# Designing a minibinder against an ABM domain-containing protein

The target is a bacterial ABM domain-containing protein.

Target sequence: MPVTLINVFSVPHTKEAEFVQWWQEVKEHITKQEGFISGKFHTSIKPDSKFNYINVALWENEEVYWKAYEKSVTPMKAKLGELGVEMTPALYHVAFEY

Starting binder: MEYTLEELLEELARLIREYKEAKERGDEDEAAALEEAIERGFAEIPRYMLREAARTGGNIDEEAVARVLRLYDEFEQN

Backbone model:
């Protein structure tokens, strides 16, 4: 059963260019992993939003997502710490559509 | 109005130059308007960088990041 990944980021304003560079590198790797379906990366409309970036993606199941995370995200997490970026990924089921 | 990333960065450099000139001559209304436009431009940079990478199919290179950081420094040193 497909799962929805929602990953919210809090990125210091002076580090946003370096952060989006990081994201592009991760995205290029993780979208090649088994079980990736689709994704939409969002930037906040208001510049002072607490969560100024949000990734929403579909994966075939939770197992393939966490395997992809370990291969694509985990090796690059130290950079986020250097930039002061907070990241909160979680998996969700669709409860209903409307 | 849709800019390329290059065009956005060039416009920001121009606005920062004009901002410094307005401050030097004491034109408070113009300086405030320019500051607001510059801040809006900075807020757009991440979206423009991501769009450029999507268009070219490439990563965001170190040169683009360095140009952005130089613009931040120029604006902060007024």
């Amino acid at each position: 059963m497909p799962v929805t990944l929602i990953n919210v980021f809090s990125v210091p304003h002076t580090k946003e260019a370096e952060f989006v560079q990081w994201w592009q590198e991760v995205k290029e790797h993780i979208t090649k992993q088994e079980g990736f379906i689709s994704g939409k990366f969002h930037t906040s409309i208001k510049p002072d939003s607490k969560f100024n970036y949000i990734n929403v993606a579909l994966w075939e199941n939770e197992e393939v997502y966490w395997k992809a995370y370990e291969k694509s995200v985990t090796p690059m997490k130290a950079k986020l710490g250097e930039l002061g970026v907070e990241m909160t990924p979680a998996l969700y089921h669709v409860a209903f559509e409307y | 109005m849709e800019y390329t990333l290059e065009e956005l960065l060039e416009e920001l450099a121009r606005l920062i130059r004009e901002y410094k000139e307005a401050k030097e001559r004491g034109d408070e209304d113009e300086a405030a308007a320019l500051e607001e436009a510059i801040e809006r431009g900075f807020a757009e940079i991440p979206r423009y960088m991501l769009r450029e990478a999507a268009r070219t199919g490439g990563n965001i290179d170190e040169e683009a990041v360095a140009r952005v950081l130089r613009l931040y420094d120029e604006f902060e040193q007024n």

All structures and outcomes described here are computed predictions, not laboratory measurements.

## 1. L50H and L69F

The starting binder, our first working design, has no reliable placement on the target. What happens with L50H in its helix 2 and L69F in its helix 3?

Result: The pair is predicted to weaken binding and is dropped. The mutant also lacks a reliable placement, so contacts cannot explain why.

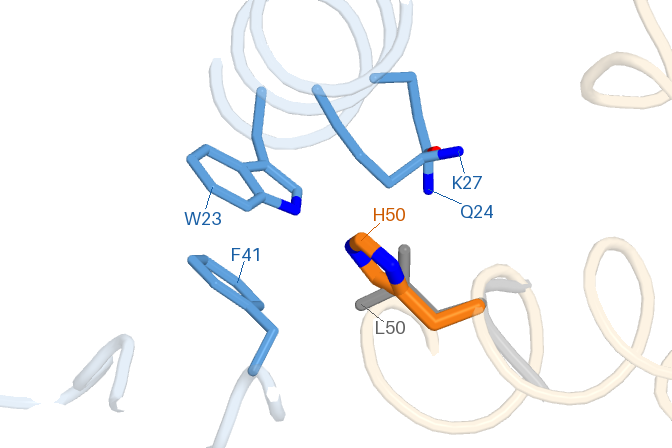
L50H near target W23, Q24, K27 and F41, with the old binder overlaid on the new (old side chain gray, new orange, target residues blue). The close-ups each come from a single predicted structure, whose polar contacts are dashed; only those that persist from model to model count as bonds in the text.

## 2. I60V

Binder loop residue I60 has no defined partner. What does trimming it by one carbon, I60V, do?

Result: This swap is also predicted to weaken binding. The placement stays uncertain, offering no explanation, and the working design stands.

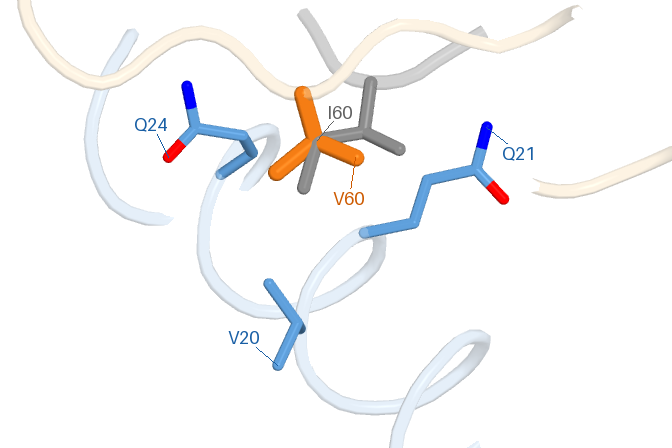
I60V beside target V20, Q21 and Q24.

## 3. Y3K, P46A and I60V

What if I60V comes with Y3K in a loop and P46A in helix 2, positions likewise without defined partners?

Result: Together they are predicted to strengthen binding, and the mutant becomes the working design. Binder A46 now rests against target E16. Binder V60 touches target V20 and Q24, with a backbone hydrogen bond to the latter, while binder K3 has no lasting contact. Removing proline may steady helix 2, though that swap is not tested alone.

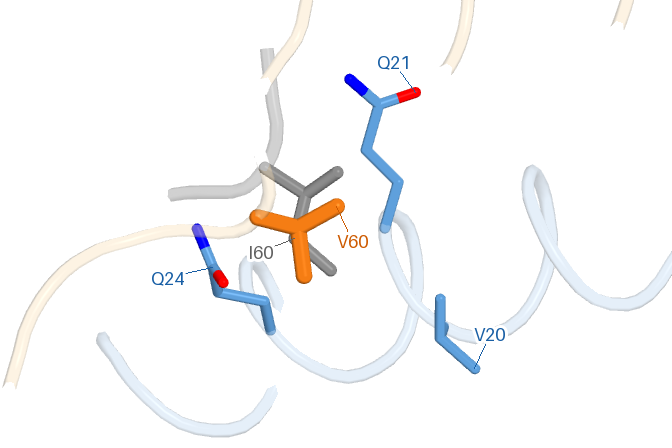
I60V in the triple mutant, with target V20, Q21 and Q24.

## 4. E62F and F75G

In binder helix 3, E62 grazes target Q21 and F75 lies against target T14. How do E62F and F75G fare?

Result: Predicted binding is about the same, and neither is kept. Binder F62 leans on target Q21, while binder G75 and V60 lose their contacts. Helix 2 gains contacts with target V20 and F41, which may compensate.

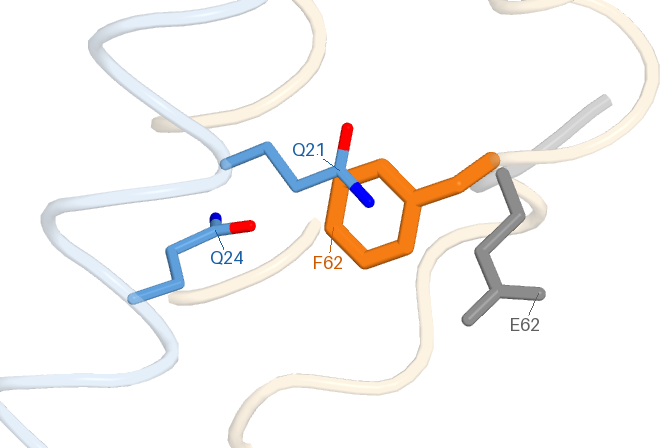
E62F with target Q21 and Q24.

## 5. A46Y and E62N

Binder A46 sits against target E16, and binder E62 brushes target Q21. What follows from A46Y and E62N?

Result: The pair is predicted to weaken binding greatly and is discarded. The binder no longer has a reliable placement. Tyrosine may be too bulky where helix 2 meets the target, although E62N could contribute.

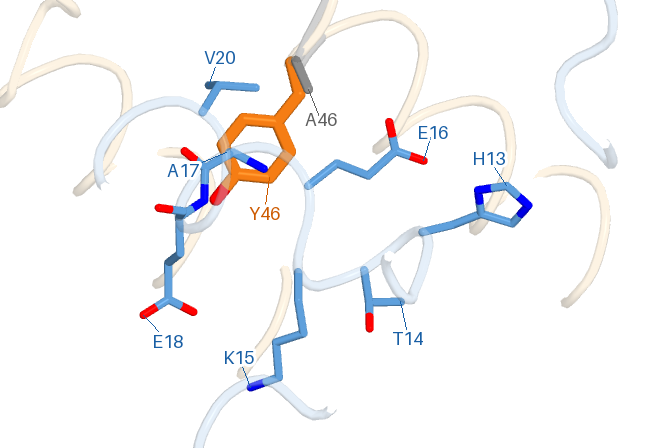
A46Y overlaid on the earlier design's placement, among target H13 through E18 and V20.

## 6. F42N

Binder F42, in helix 2, lies against target T14. What does the small, polar replacement F42N do?

Result: It is predicted to weaken binding, so F42 stays. The binder's position on the target becomes uncertain, suggesting that the broad ring helps seat the helix in a way asparagine cannot.

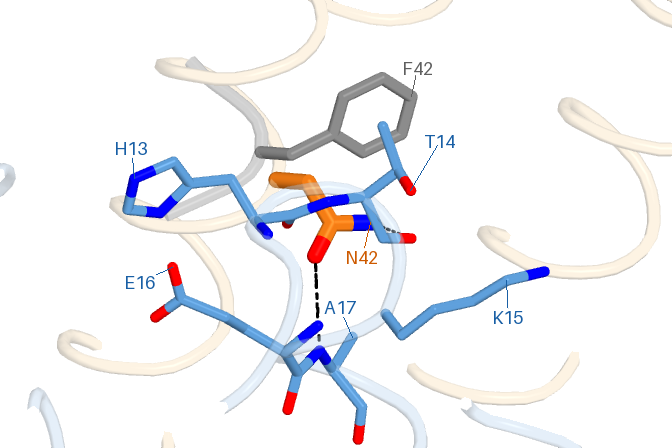
F42N facing target H13 through A17.

## 7. E39D and E62D

Binder E39, in helix 2, touches target H13, and binder E62 skims target Q21. Does shortening both acids, E39D and E62D, matter?

Result: Predicted binding hardly moves, and the working design stands. Binder D39 still meets target H13, and binder D62 hydrogen-bonds to target Q21, perhaps offsetting the lost backbone bond between binder V60 and target Q24.

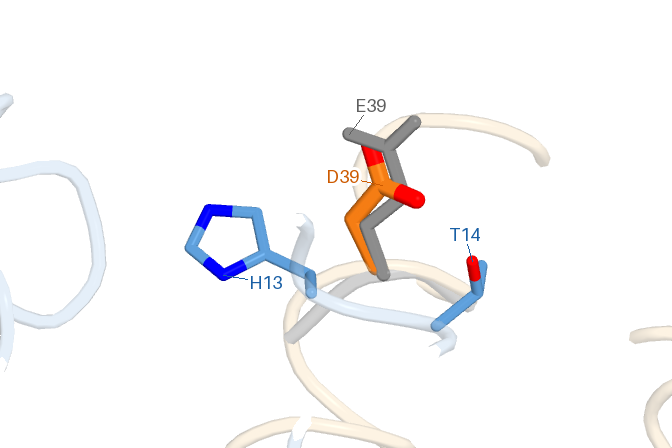
E39D beside target H13 and T14.

## 8. G41A and L69K

Binder G41, in helix 2, has no lasting target contact, while binder L69 rests on target E18. What comes of G41A with L69K?

Result: These swaps are predicted to strengthen binding greatly, and both carry forward. Binder K69 keeps the contact with target E18, which binder V65 now shares; binder A41 stays off the interface. Lysine plausibly suits an acidic neighbor better than leucine, and alanine favors a helix more than glycine. Either or both could be responsible.

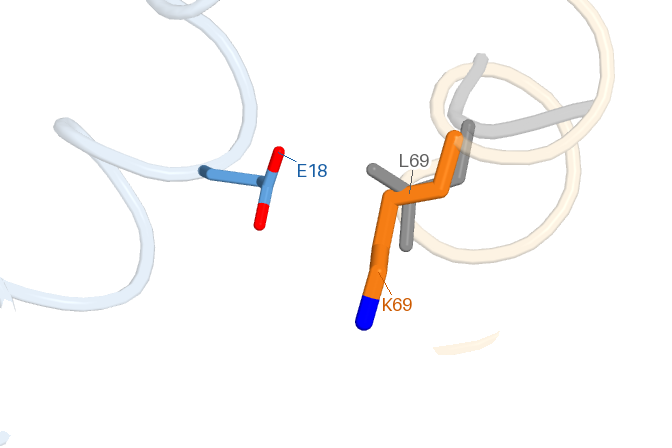
L69K next to target E18.

## 9. Y72A

Binder Y72, in helix 3, contacts target T14 and K15. What happens when Y72A removes its ring?

Result: The swap is predicted to strengthen binding and joins the working design. Binder A72 retains only target T14, and binder R47 loses a salt bridge to target E16. However, binder E76 gains a hydrogen bond to target T14, and binder F42 and V65 reach target H13 and A17, respectively. The smaller side chain may let both helices settle more snugly.

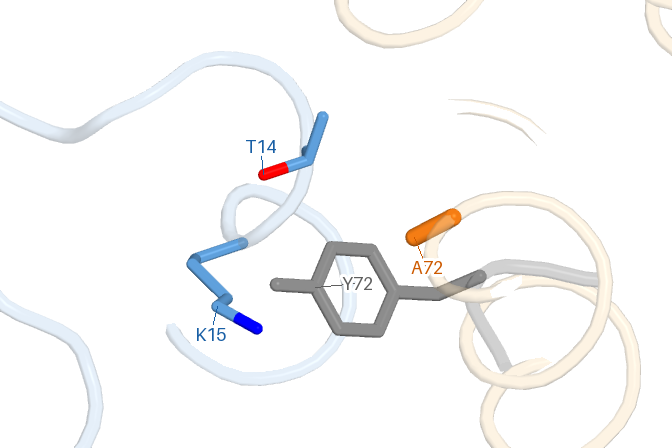
Y72A with target T14 and K15.

## 10. N59D

Binder loop residue N59 makes no lasting target contact. What does adding a negative charge, N59D, change?

Result: Predicted binding stays level, and the swap is left behind. Binder D59 also lacks a partner, which probably explains the indifference. Elsewhere, binder A53 gains target Q24 and binder V65 loses target A17.

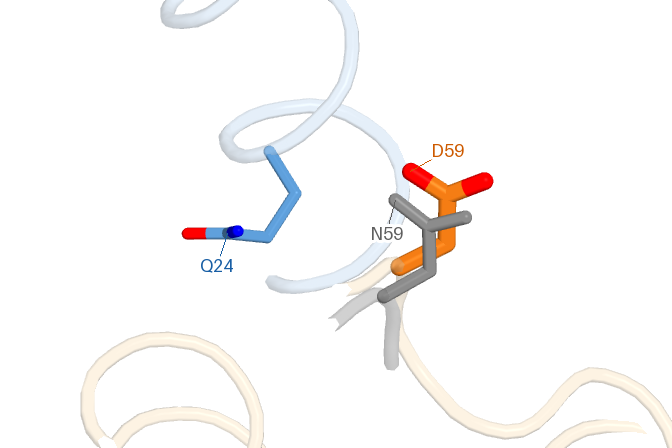
N59D near target Q24.

## 11. E39H and R47E

Binder E39 touches target H13. Binder R47, also in helix 2, lies along target T43 and hydrogen-bonds to target S44, including its backbone. How do E39H and the charge reversal R47E fare?

Result: Modelled binding is essentially unchanged, so neither is adopted. Binder H39 keeps target H13, while binder E47 gives up target S44 but touches and hydrogen-bonds to T43. Helix 2 also gains contacts with target V20 and P47. A positive charge at binder position 47 appears dispensable here.

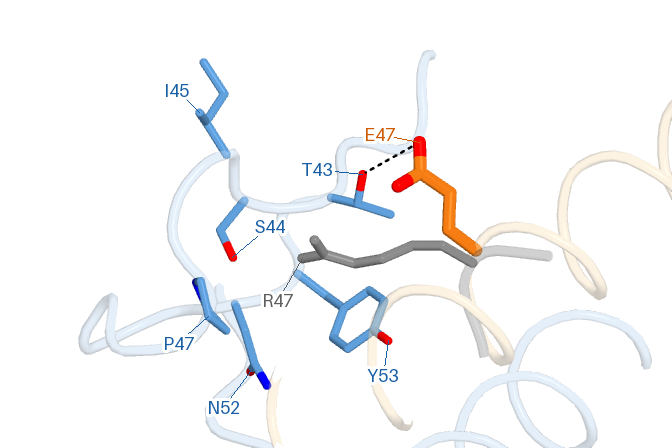
R47E among target T43, S44, I45, P47, N52 and Y53.

## 12. A53T and K69Y

Binder A53, in helix 2, grazes target Q24, and binder K69 by now forms a salt bridge with target E18. What do A53T and K69Y do?

Result: They are predicted to weaken binding and are dropped. Binder T53 still only grazes target Q24. Binder Y69 touches target E18 but cannot pair charges with it, the likelier cause of the decline.

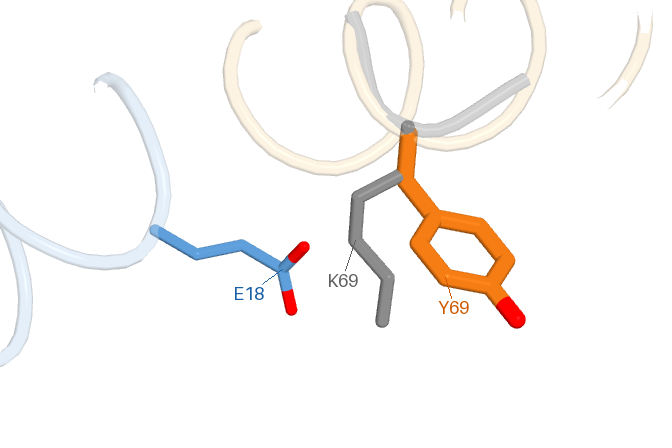
K69Y beside target E18.

## 13. E39N and Y48Q

Binder E39 meets target H13, whereas binder Y48, further along helix 2, has no regular partner. What if both become amides, E39N and Y48Q?

Result: The combination is predicted to strengthen binding, giving a new working design. Binder N39 keeps target H13, binder Q48 remains unengaged, and binder A46 adds target V20. That addition also occurs in mutants 4 and 11 without a net benefit, so the contacts do not clearly explain the gain.

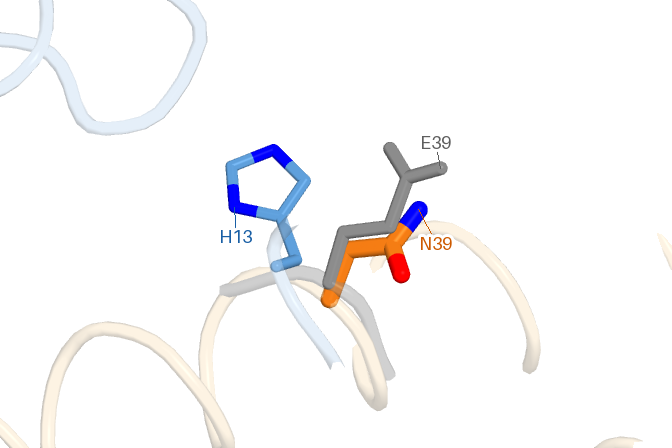
E39N next to target H13.

## 14. V60I and V68K

Binder V60 nestles against target V20, Q21 and Q24, with a backbone hydrogen bond to Q24. Binder V68, in helix 3, covers target A17. What is the effect of V60I with V68K?

Result: Binding is predicted to weaken sharply, and both valines stay. Binder I60 loses target V20 and the backbone bond. Binder K68 keeps target A17, hydrogen-bonds to the target T14 backbone and forms a salt bridge with target E18, while binder K69 loses its own bridge and binder V65 loses target Q21. The lysines may compete, and either larger side chain may disturb the fit.

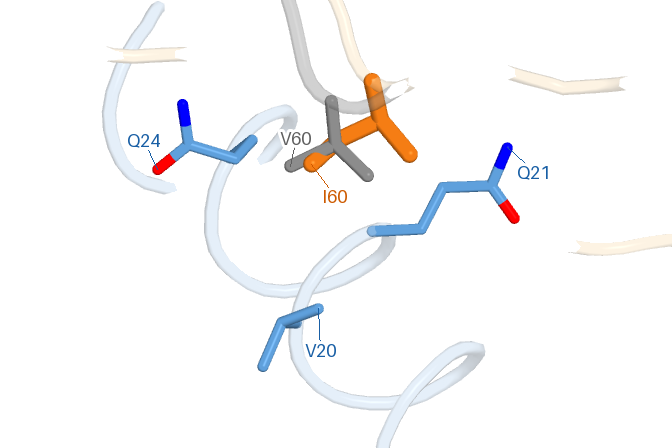
V60I against target V20, Q21 and Q24.

## 15. N59H and K69R

Binder N59 now brushes target Q24, and binder K69 pairs with target E18. How do N59H and K69R compare?

Result: There is little change in predicted binding, and the working design stands. Binder H59 has no lasting contact, while binder R69 preserves the salt bridge. Either positive side chain seems to serve opposite target E18.

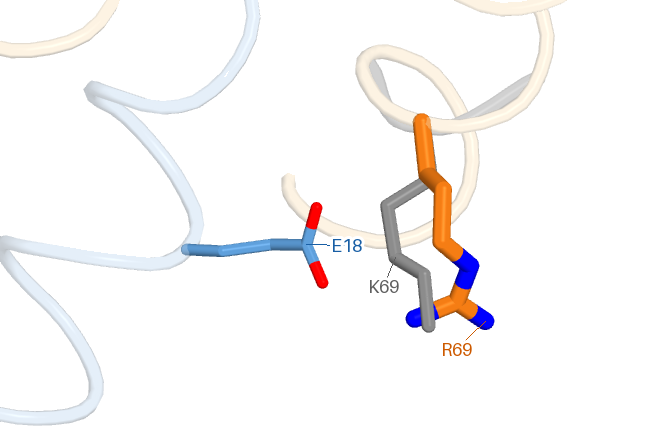
K69R with target E18.

## 16. F42R and R47N

Binder F42 spans target H13 and T14, and binder R47 engages target T43 and S44. What happens with F42R and R47N?

Result: This pair is predicted to weaken binding greatly and is discarded. Binder R42 keeps the same partners, and binder N47 hydrogen-bonds to target T43 but loses S44. Binder F75's contact and E76's hydrogen bond with target T14 disappear, as does binder V60's backbone bond. Since mutant 11 tolerates losing target S44, F42R is the likelier cause.

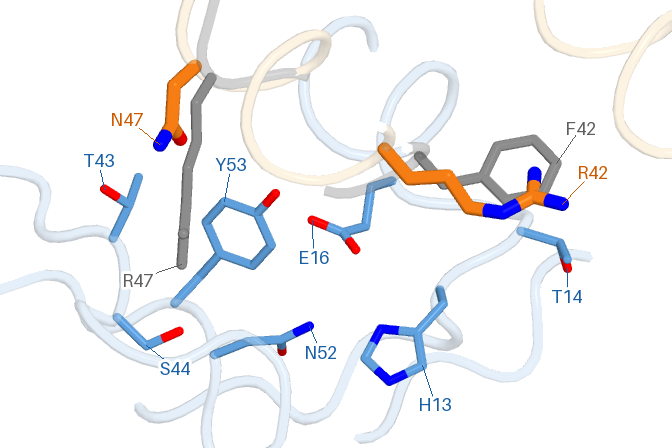
F42R and R47N with target H13, T14, E16, T43, S44, N52 and Y53.

## 17. N59H

Binder N59 lightly touches target Q24. What does N59H do by itself?

Result: Predicted binding holds steady, and N59 is retained. Binder H59 finds no regular partner. Binder V60 loses target V20 and its backbone bond to target Q24, suggesting that neither interaction is essential.

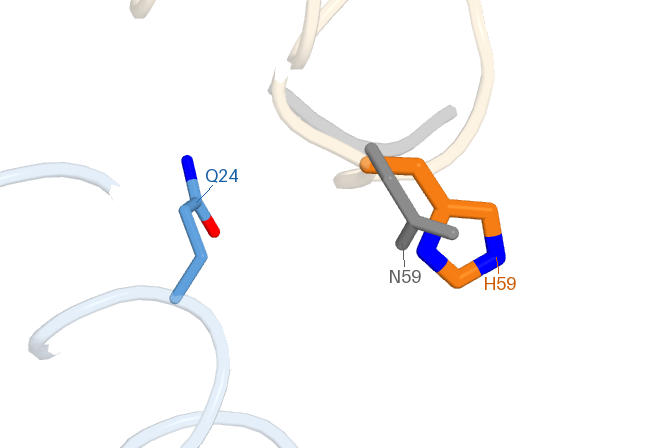
N59H near target Q24.

## 18. A46V, V60P and D73E

Binder A46 contacts target E16 and V20; binder V60 contacts target V20, Q21 and Q24; and binder D73, in helix 3, has no lasting partner. What comes of A46V, V60P and D73E?

Result: The trio is predicted to weaken binding severely, and none is kept. Binder V46 adds target A17, binder P60 only touches target Q24, without the backbone bond, and binder E73 stays unengaged. Branched valine may crowd the helix against the target, and proline may reshape the loop, but their effects cannot be separated.

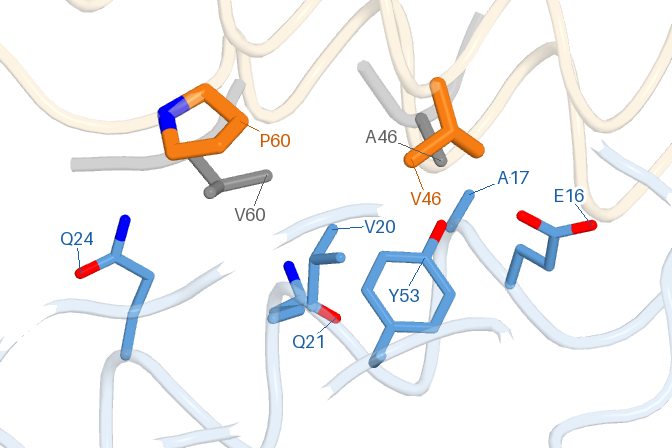
A46V and V60P with target E16, A17, V20, Q21, Q24 and Y53.

## 19. L50T and N59D

Binder L50 presses against target V20 and F41, while binder N59 skims target Q24. How do L50T and N59D fare?

Result: They are predicted to weaken binding and are dropped. Binder T50 loses target F41 and scarcely reaches V20. Binder A46 also loses target V20, and binder V60 its backbone bond. N59D alone is neutral in an earlier working design, so the likely cause is that threonine is too short and polar for this hydrophobic patch.

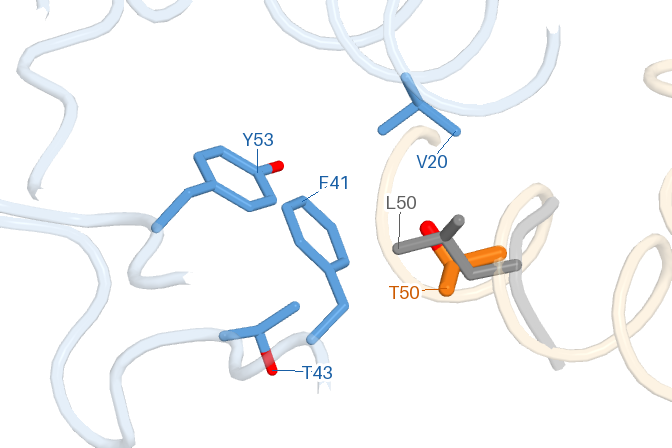
L50T facing target V20, F41, T43 and Y53.

## The final design

The best design overall is mutant 13, which carries Y3K, E39N, G41A, P46A, Y48Q, I60V, L69K and Y72A. Together these swaps are predicted to strengthen binding greatly over the start, with a confidently modelled interface.

Final binder: MEKTLEELLEELARLIREYKEAKERGDEDEAAALEEAINRAFAEIARQMLREAARTGGNVDEEAVARVKRLADEFEQN

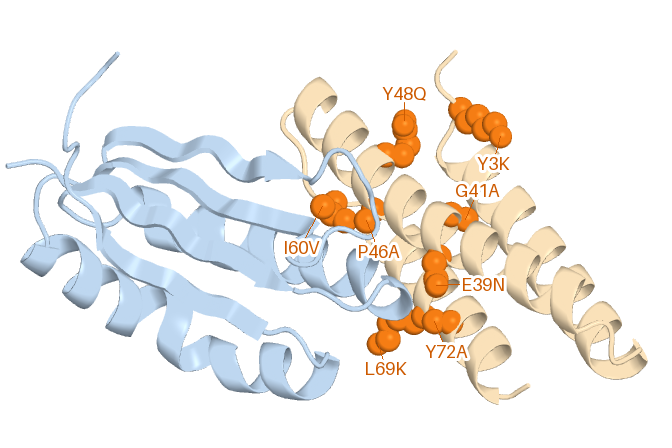
The final complex, with the target pale blue, the binder pale orange and side chains that differ from the start as orange spheres.

## What this target wants

The predictions favor two binder helices and their connecting loop lying along the target helix from H13 to Q24, with helix 2 also reaching target F41, T43 and S44.

On binder helix 2, they favor phenylalanine at 42 against target H13 and T14, a small alanine at 46 against target E16 and V20, and a hydrophobic leucine at 50 against target V20 and F41. In the loop, valine at 60 fits the final interface, although it does not help the starting binder alone.

On binder helix 3, they favor lysine or arginine at 69 opposite target E18, and alanine over tyrosine at 72. Binder V65 and V68 supply compact contacts around target A17, E18 and Q21, while binder E76 hydrogen-bonds to target T14. Elsewhere, binder positions 39, 47 and 59 tolerate different polar side chains.

The predictions disfavor polar replacements at binder position 42. On the less certain evidence of combined swaps, they also argue against larger residues at 46, a short polar residue at 50, proline at 60, lysine at 68 and an uncharged residue at 69.